# Editing a minibinder against a Glycomyces YbaB/EbfC protein

The target is a YbaB/EbfC DNA-binding family protein from Glycomyces.

Target sequence: MSDNARRPTPQEIMAEFEQLKAQAEATVRRFQDMDAELGGGVEVHSEDGLLRVKLDANGIVDEIGINEAAMRGRQTLGYAMVALIAQARMEHTQRQAEMARRMIGDKFDIDAIMAQYAPKGGGPRS

Starting binder: SNHEWRPLSKKSLKILADLFKKYGLPLSTEEIIDLIAFAIYLSMKYKKSLKDALKNVVKNVIKKADPGGISDKELDEVISKVV

Computed backbone of the complex, before any changes:
Amino acid sequence: MSDNARRPTPQEIMAEFEQLKAQAEATVRRFQDMDAELGGGVEVHSEDGLLRVKLDANGIVDEIGINEAAMRGRQTLGYAMVALIAQARMEHTQRQAEMARRMIGDKFDIDAIMAQYAPKGGGPRS
Amino acid sequence: SNHEWRPLSKKSLKILADLFKKYGLPLSTEEIIDLIAFAIYLSMKYKKSLKDALKNVVKNVIKKADPGGISDKELDEVISKVV
Repeated sequence: MSDNARRPTPQEIMAEFEQLKAQAEATVRRFQDMDAELGGGVEVHSEDGLLRVKLDANGIVDEIGINEAAMRGRQTLGYAMVALIAQARMEHTQRQAEMARRMIGDKFDIDAIMAQYAPKGGGPRS
Repeated sequence: SNHEWRPLSKKSLKILADLFKKYGLPLSTEEIIDLIAFAIYLSMKYKKSLKDALKNVVKNVIKKADPGGISDKELDEVISKVV
């Protein structure tokens, strides 16, 4: 870039932009490919094995499983499910942070950046 | 130019480089491009605006280098120039 001591033409400016865009697009695709390598999602089970949550590659709830035996605790079932979803989302964020650290290294605080996309303890409060 | 790729202009890259240098973090152009790409990826994955994603990335990168961090006012002013 610094070898352009003269004012660049519009064609040179556009070519330079397209080169930078191609570099950024390649890096975005590498992140997306790493998402696919993780198998696209997270599956978690409650401690008693009666509840199951599966997230898709984007961290969105894809499947919920409730064993019939879980109905013995139906008064707390909703809270248990919210907690399990929060656990699943925390695990998803942790895996994404690990992949991002592989891509751009430990120079930056990846955990702090990714924390903005993780649920805060799974509570219903904002 | 494409709106989502606007931070990749030579002017925008220099604005970000100068900001990082101000906070003691002289990043190379390649490193800044990777941070922008990361912000684009996060914007796409989590359905956030590129402006919000880039603000969050830049804020946290600066916070690690300078624990006092960047004010929200300065951050918004700078990012508004590049997005």

All structures and binding effects here are computed predictions, not measurements.

## D34A, Y46A and N56Y

In the starting binder, D34 hydrogen-bonds to target T27, Y46 lies against target M114 and Y117, and N56 meets target Q116. With D34A, Y46A and N56Y, the binder is predicted to bind less tightly, so the start remains the current lead. Y56 adds contact with target Y117, but A34 cannot keep the hydrogen bond and A46 misses target M114. Those losses may outweigh the gain.

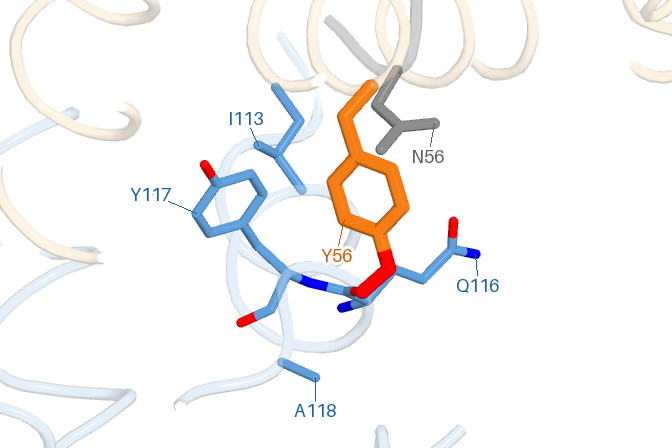
N56Y near target Q116 and Y117, with the old side chain gray, the new one orange and target residues blue. These views use one predicted model apiece and draw its polar contacts as dashes; a bond that most other predictions lack is treated as absent in the text.

## N2E, L8E and Y46W

Binder N2 grazes target K21, L8 rests on target L20, K21 and A24, and Y46 meets target M114 and Y117. Predicted binding for this mutant is far weaker than for the current lead. No reliable bound arrangement emerges. A charge in leucine's largely nonpolar site is one plausible cause.

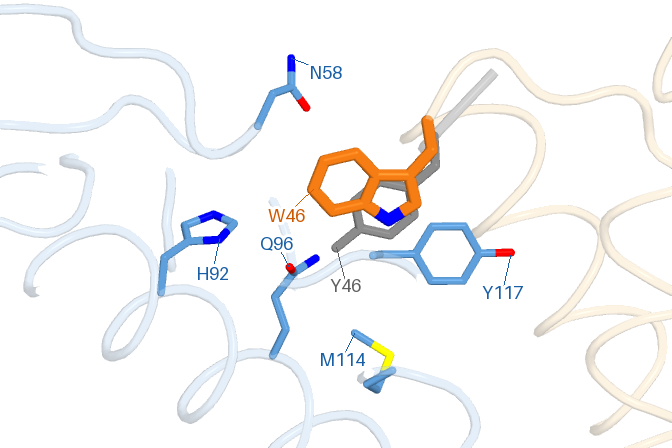
Y46W among target N58, H92, Q96, M114 and Y117.

## E30Y, A37I and V57R

Binder E30 skims target Q23, A37 sits against target A24 and T27, and V57 touches target I113. The computed verdict on binding is much worse. The model cannot place this mutant with any certainty. Isoleucine may crowd alanine's small space, or arginine may suit valine's hydrophobic site poorly.

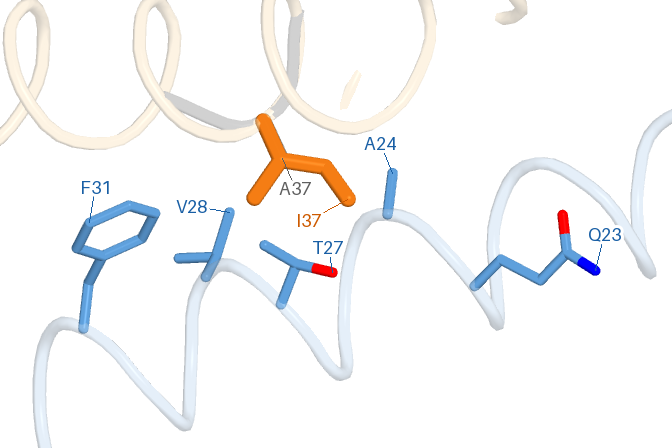
A37I, overlaid on the current lead's pose, beside target A24, T27, V28 and F31.

## L27R and K64H

Binder L27 touches target F108, while K64 lies along target K107, F108 and D109 and hydrogen-bonds to the backbone of target D106. Predicted binding strength is lower than for the current lead. R27 only brushes this target loop, and H64 keeps just D109, now with a hydrogen bond. The salt bridge to target K107 shifts from binder E31 to D34. Thinner cover over target F108 may explain the decline.

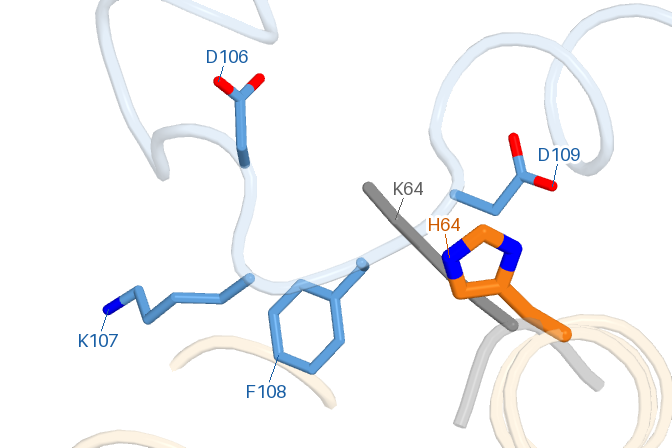
K64H beside target D106, K107, F108 and D109.

## L8W, F38M and K45T

Binder L8 meets target L20, K21 and A24, and F38 nestles among target F31, A100, I104, I113 and M114. Binder K45 forms a salt bridge with target D35 and also reaches target A57 and Q96.

With these edits, the binder is expected to bind about as tightly, and the current lead stays. W8 keeps target L20 and A24, M38 touches target F31, I104 and I110, and T45 trades the salt bridge for contact with target N58. Flexible, nonpolar methionine may substitute adequately for phenylalanine, while new contacts from binder Y41 to target M99 and Y46 to target H92 may offset losses.

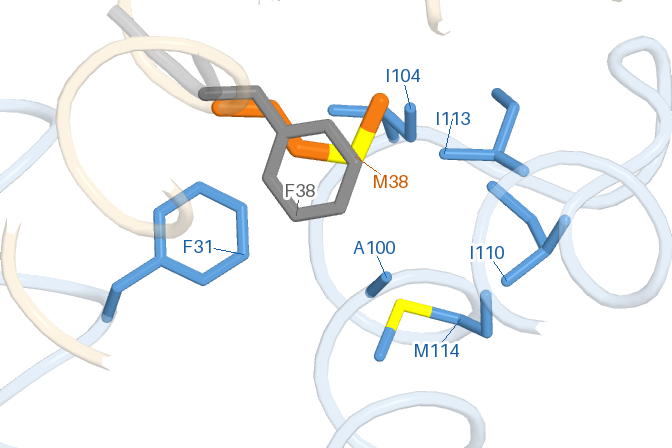
F38M among target F31, A100, I104, I110, I113 and M114.

## L8V and E30D

Binder L8 lies against target L20, K21 and A24, while E30 hardly reaches target Q23. This mutant's modelled binding is stronger, and it becomes the current lead, carrying both edits forward. The shorter D30 hydrogen-bonds to target Q23. V8 gives up target A24, but binder N2 and S9 now meet target F17, and N2 hydrogen-bonds to target K21. The smaller valine may let the binder's first helix settle differently, though neither edit is tested alone.

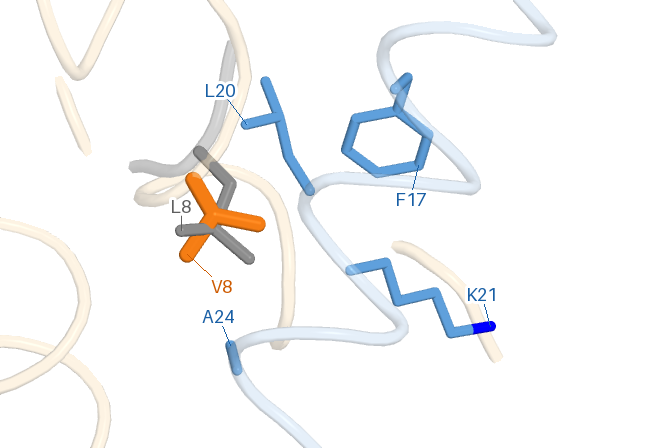
L8V near target F17, L20, K21 and A24.

## D30E, Y46K and N60Q

In the current lead, D30 hydrogen-bonds to target Q23, Y46 touches target Y117, and N60 meets target A112 and I113. The predicted verdict on binding is no real change, and the edits are not kept. E30 loses its hydrogen bond, while Q60 keeps asparagine's partners. K46 still touches target Y117 and hydrogen-bonds to target Q96, as suits a long chain with a polar tip. Gains and losses may cancel.

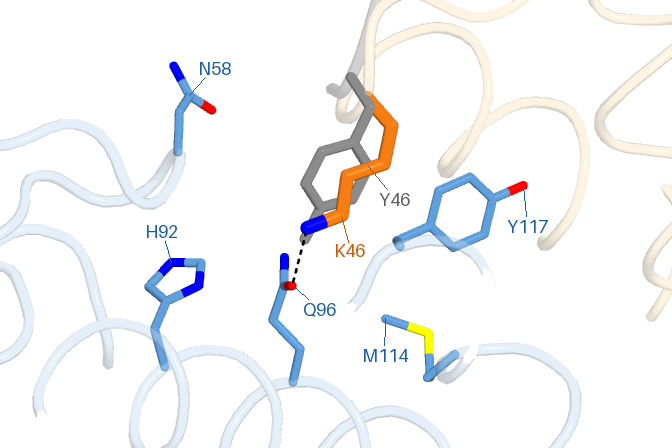
Y46K near target Q96, M114 and Y117.

## E31D, N56W and K64I

Binder E31 forms a salt bridge with target K107. Binder N56 touches target Q116 and hydrogen-bonds to the backbone of target I113, and K64 bonds to the backbone of target D106 and K107. Modelled binding strength falls below that of the current lead. D31 scarcely reaches target K107, and neither W56 nor I64 holds a lasting contact. These sites probably need polar groups at the right distance.

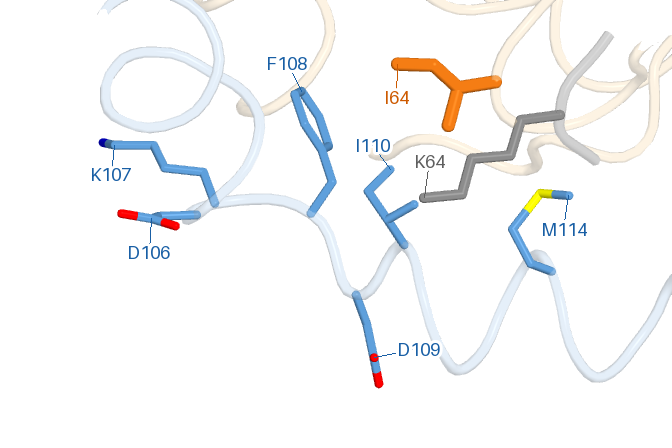
K64I beside the target loop containing D106, K107, F108 and D109.

## D30H and L35W

Binder D30 hydrogen-bonds to target Q23, and L35 leans on target F108. With D30H and L35W, the binder is predicted to hold the target less tightly. Yet H30 keeps the hydrogen bond, and W35 touches target I104 and I110 as well as F108. Although binder Y41 loses target M99, the contacts offer no clear explanation.

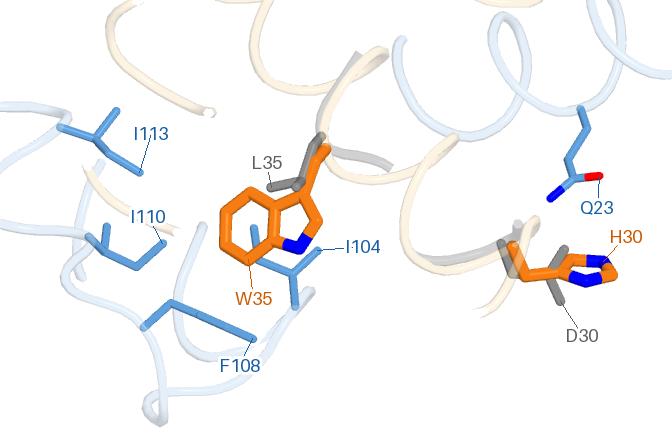
L35W and D30H, with target Q23, I104, F108, I110 and I113.

## L25V and Y46W

Binder L25 has only glancing contact with target K107, and Y46 rests on target Y117. Binding for this mutant is computed to be weaker than for the current lead. V25 falls out of contact, while W46 spans target N58, Y117 and P119. Binder F38 and V57 both lose target I113, and binder Y41 loses its hydrogen bond to target Q96. The larger ring may gain its contacts by displacing neighbours.

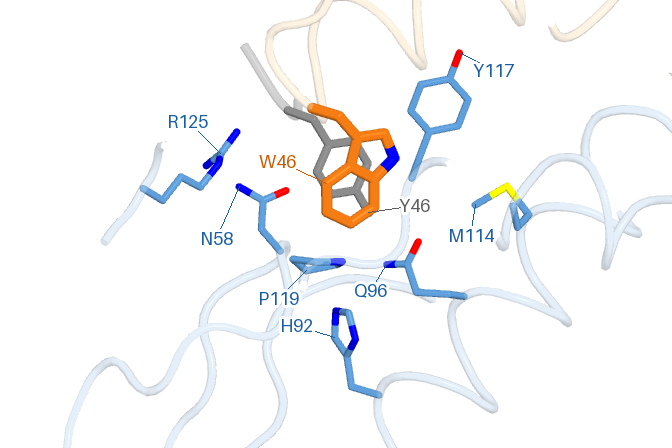
Y46W near target N58, Q96, Y117 and P119.

## E31D and F38E

Binder E31 pairs with target K107, and F38 sits among target F31, A100, I104, I113 and M114. The verdict on predicted binding is a steep decline. No trustworthy complex is obtained. Burying a carboxylate among nonpolar side chains is costly, so F38E is the likelier cause, especially as an earlier mutant containing E31D suffered less.

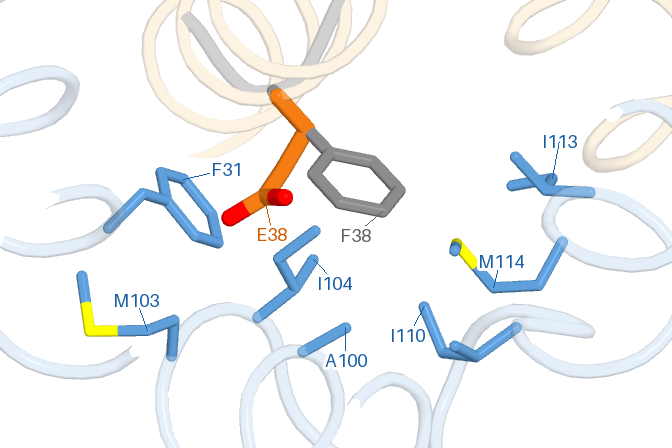
F38E, overlaid on the current lead's pose, among target F31, A100, M103, I104 and M114.

## K48L, V57I and N60Q

Binder K48 just brushes target Y117, V57 touches target I113, and N60 meets target A112 and I113. Predicted binding strength is higher, so this mutant becomes the current lead with all three edits.

L48 now lies against target Y117, a good match of aliphatic chain and aromatic ring. I57 only grazes target I113, and Q60 keeps the same partners. Binder N56 gains a hydrogen bond to target Y117, and binder F38 and Y41 reach target M103, though other contacts lapse. Closer engagement of target Y117 may drive the gain, but no edit is isolated.

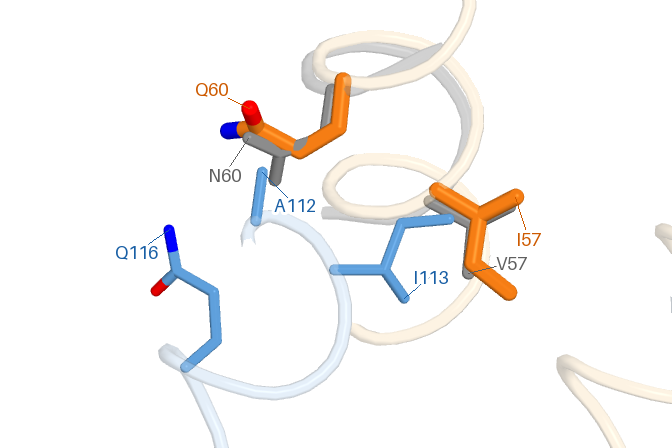
N60Q and V57I beside target A112, I113 and Q116.

## L35F, L42K and V61I

Binder L35 and V61 both touch target F108, and L42 covers target M114 and Y117. With these edits, the binder is expected to bind less tightly. F35 and I61 keep target F108, but K42 loses target Y117. Binder N56 also loses its hydrogen bonds to target I113 and Y117, and F38 loses target M114. A charge at position 42 may unsettle this largely hydrophobic patch.

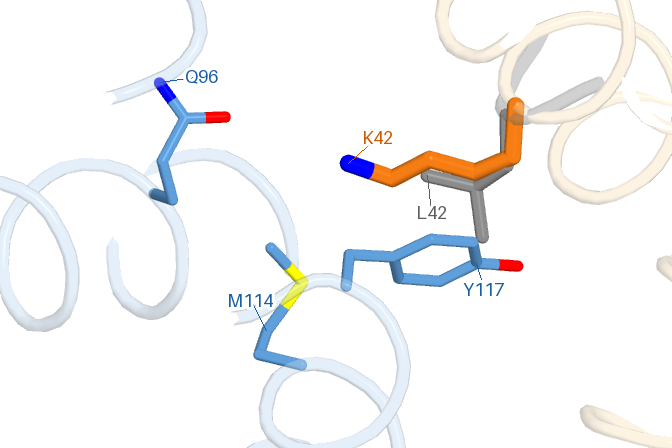
L42K near target Q96, M114 and Y117.

## V8L and F38L

Binder V8 touches target L20, and F38 fills the space among target F31, A100, M103, I104 and M114. This mutant's predicted binding is much weaker than that of the current lead. L8 regains target K21 and A24, but the contacts from binder N2 to target K21 and S9 to target F17 disappear. L38 retains only target F31. Leucine may lack the reach of phenylalanine or methionine here, though undoing L8V could also contribute.

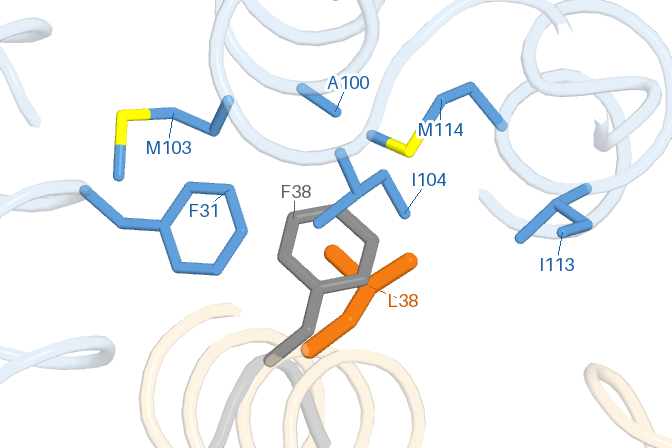
F38L among target F31, A100, M103, I104 and M114.

## D34E and Y46N

In the current lead, D34 lightly touches target T27, F31 and I104, while Y46 meets target Y117 and hydrogen-bonds to target Q96. The computed verdict is poorer binding. E34 gains contact with target I104 and a salt bridge to target K107. However, the short N46 keeps only target Y117, and binder F38 and Y41 lose target M103. The new ion pair apparently does not compensate.

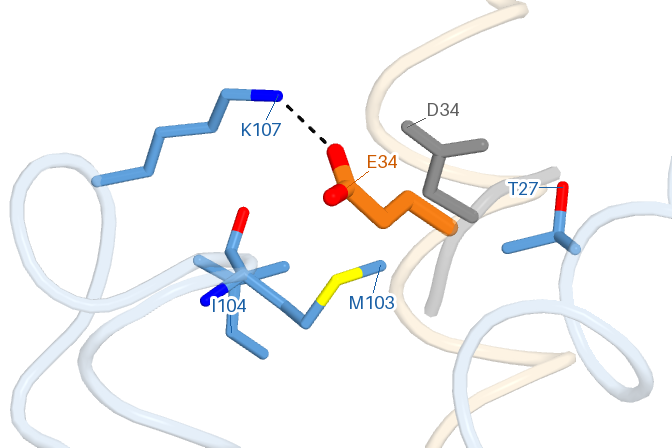
D34E near target T27, M103, I104 and K107.

## L35R, A37S and I40L

Binder L35 touches target F108, A37 lies against target T27 and F31, and I40 meets target V28. Modelled binding strength is far lower than for the current lead. R35 keeps target F108 and S37 keeps target T27, and they hydrogen-bond to the backbone of target K107 and A24, respectively. L40 keeps target V28. Binder E31 loses its salt bridge to target K107, and L27 loses target F108. Polar groups in nonpolar sites, with arginine's positive charge near the target's lysine, probably cost more than the new bonds repay.

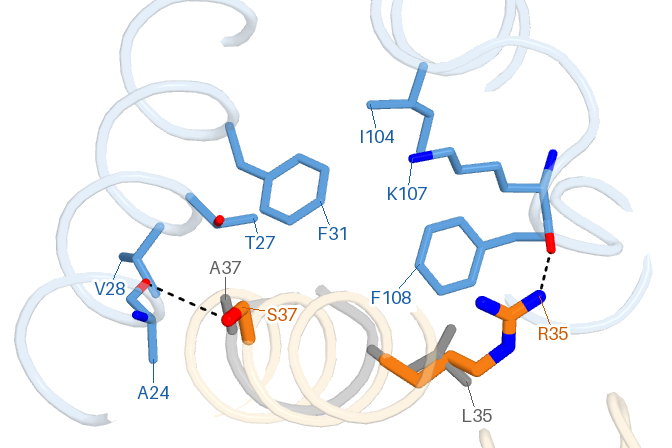
A37S and L35R, with target A24, T27, F31, K107 and F108.

## The final design

The best design carries L8V, E30D, K48L, V57I and N60Q. It is predicted to bind far better than the start, with a confidently modelled interface.

Final binder: SNHEWRPVSKKSLKILADLFKKYGLPLSTDEIIDLIAFAIYLSMKYKLSLKDALKNIVKQVIKKADPGGISDKELDEVISKVV

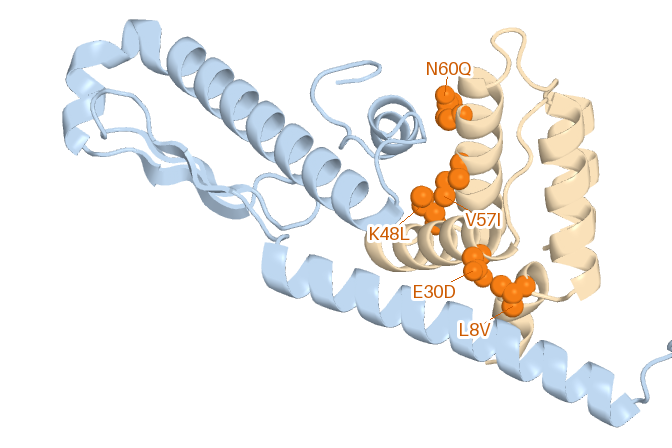
The whole final complex, with the target pale blue, the binder pale orange and side chains that differ from the start as orange spheres.

## What the predictions favor

The predictions favor a hydrophobic core on the binder's third helix. Binder F38 reaches target F31, A100, M103, I104 and M114, flanked by a small A37 and an aromatic Y41. Methionine at 38 appears tolerable, whereas mutants with leucine or glutamate there fare very poorly. Target F108 is best served by aliphatic binder L27, L35 and V61, and target Y117 by binder L42, Y46 and L48. At the first helix, binder W5 covers target F17, K21, A24 and E25, while the small V8 meets target L20.

Around these patches, the models favor polar side chains of suitable length: binder D30 for target Q23, E31 for target K107, N56 for target Q116 and Y117, and K64 for the target's backbone at K107. Position 46 seems to accept tyrosine or lysine, and the salt bridge from binder K45 to target D35 appears replaceable.

The predictions disfavor charges in nonpolar sites, larger rings at binder positions 35 and 46, and new contacts bought at the expense of existing packing. Since every mutant combines edits, each single-position preference remains an inference.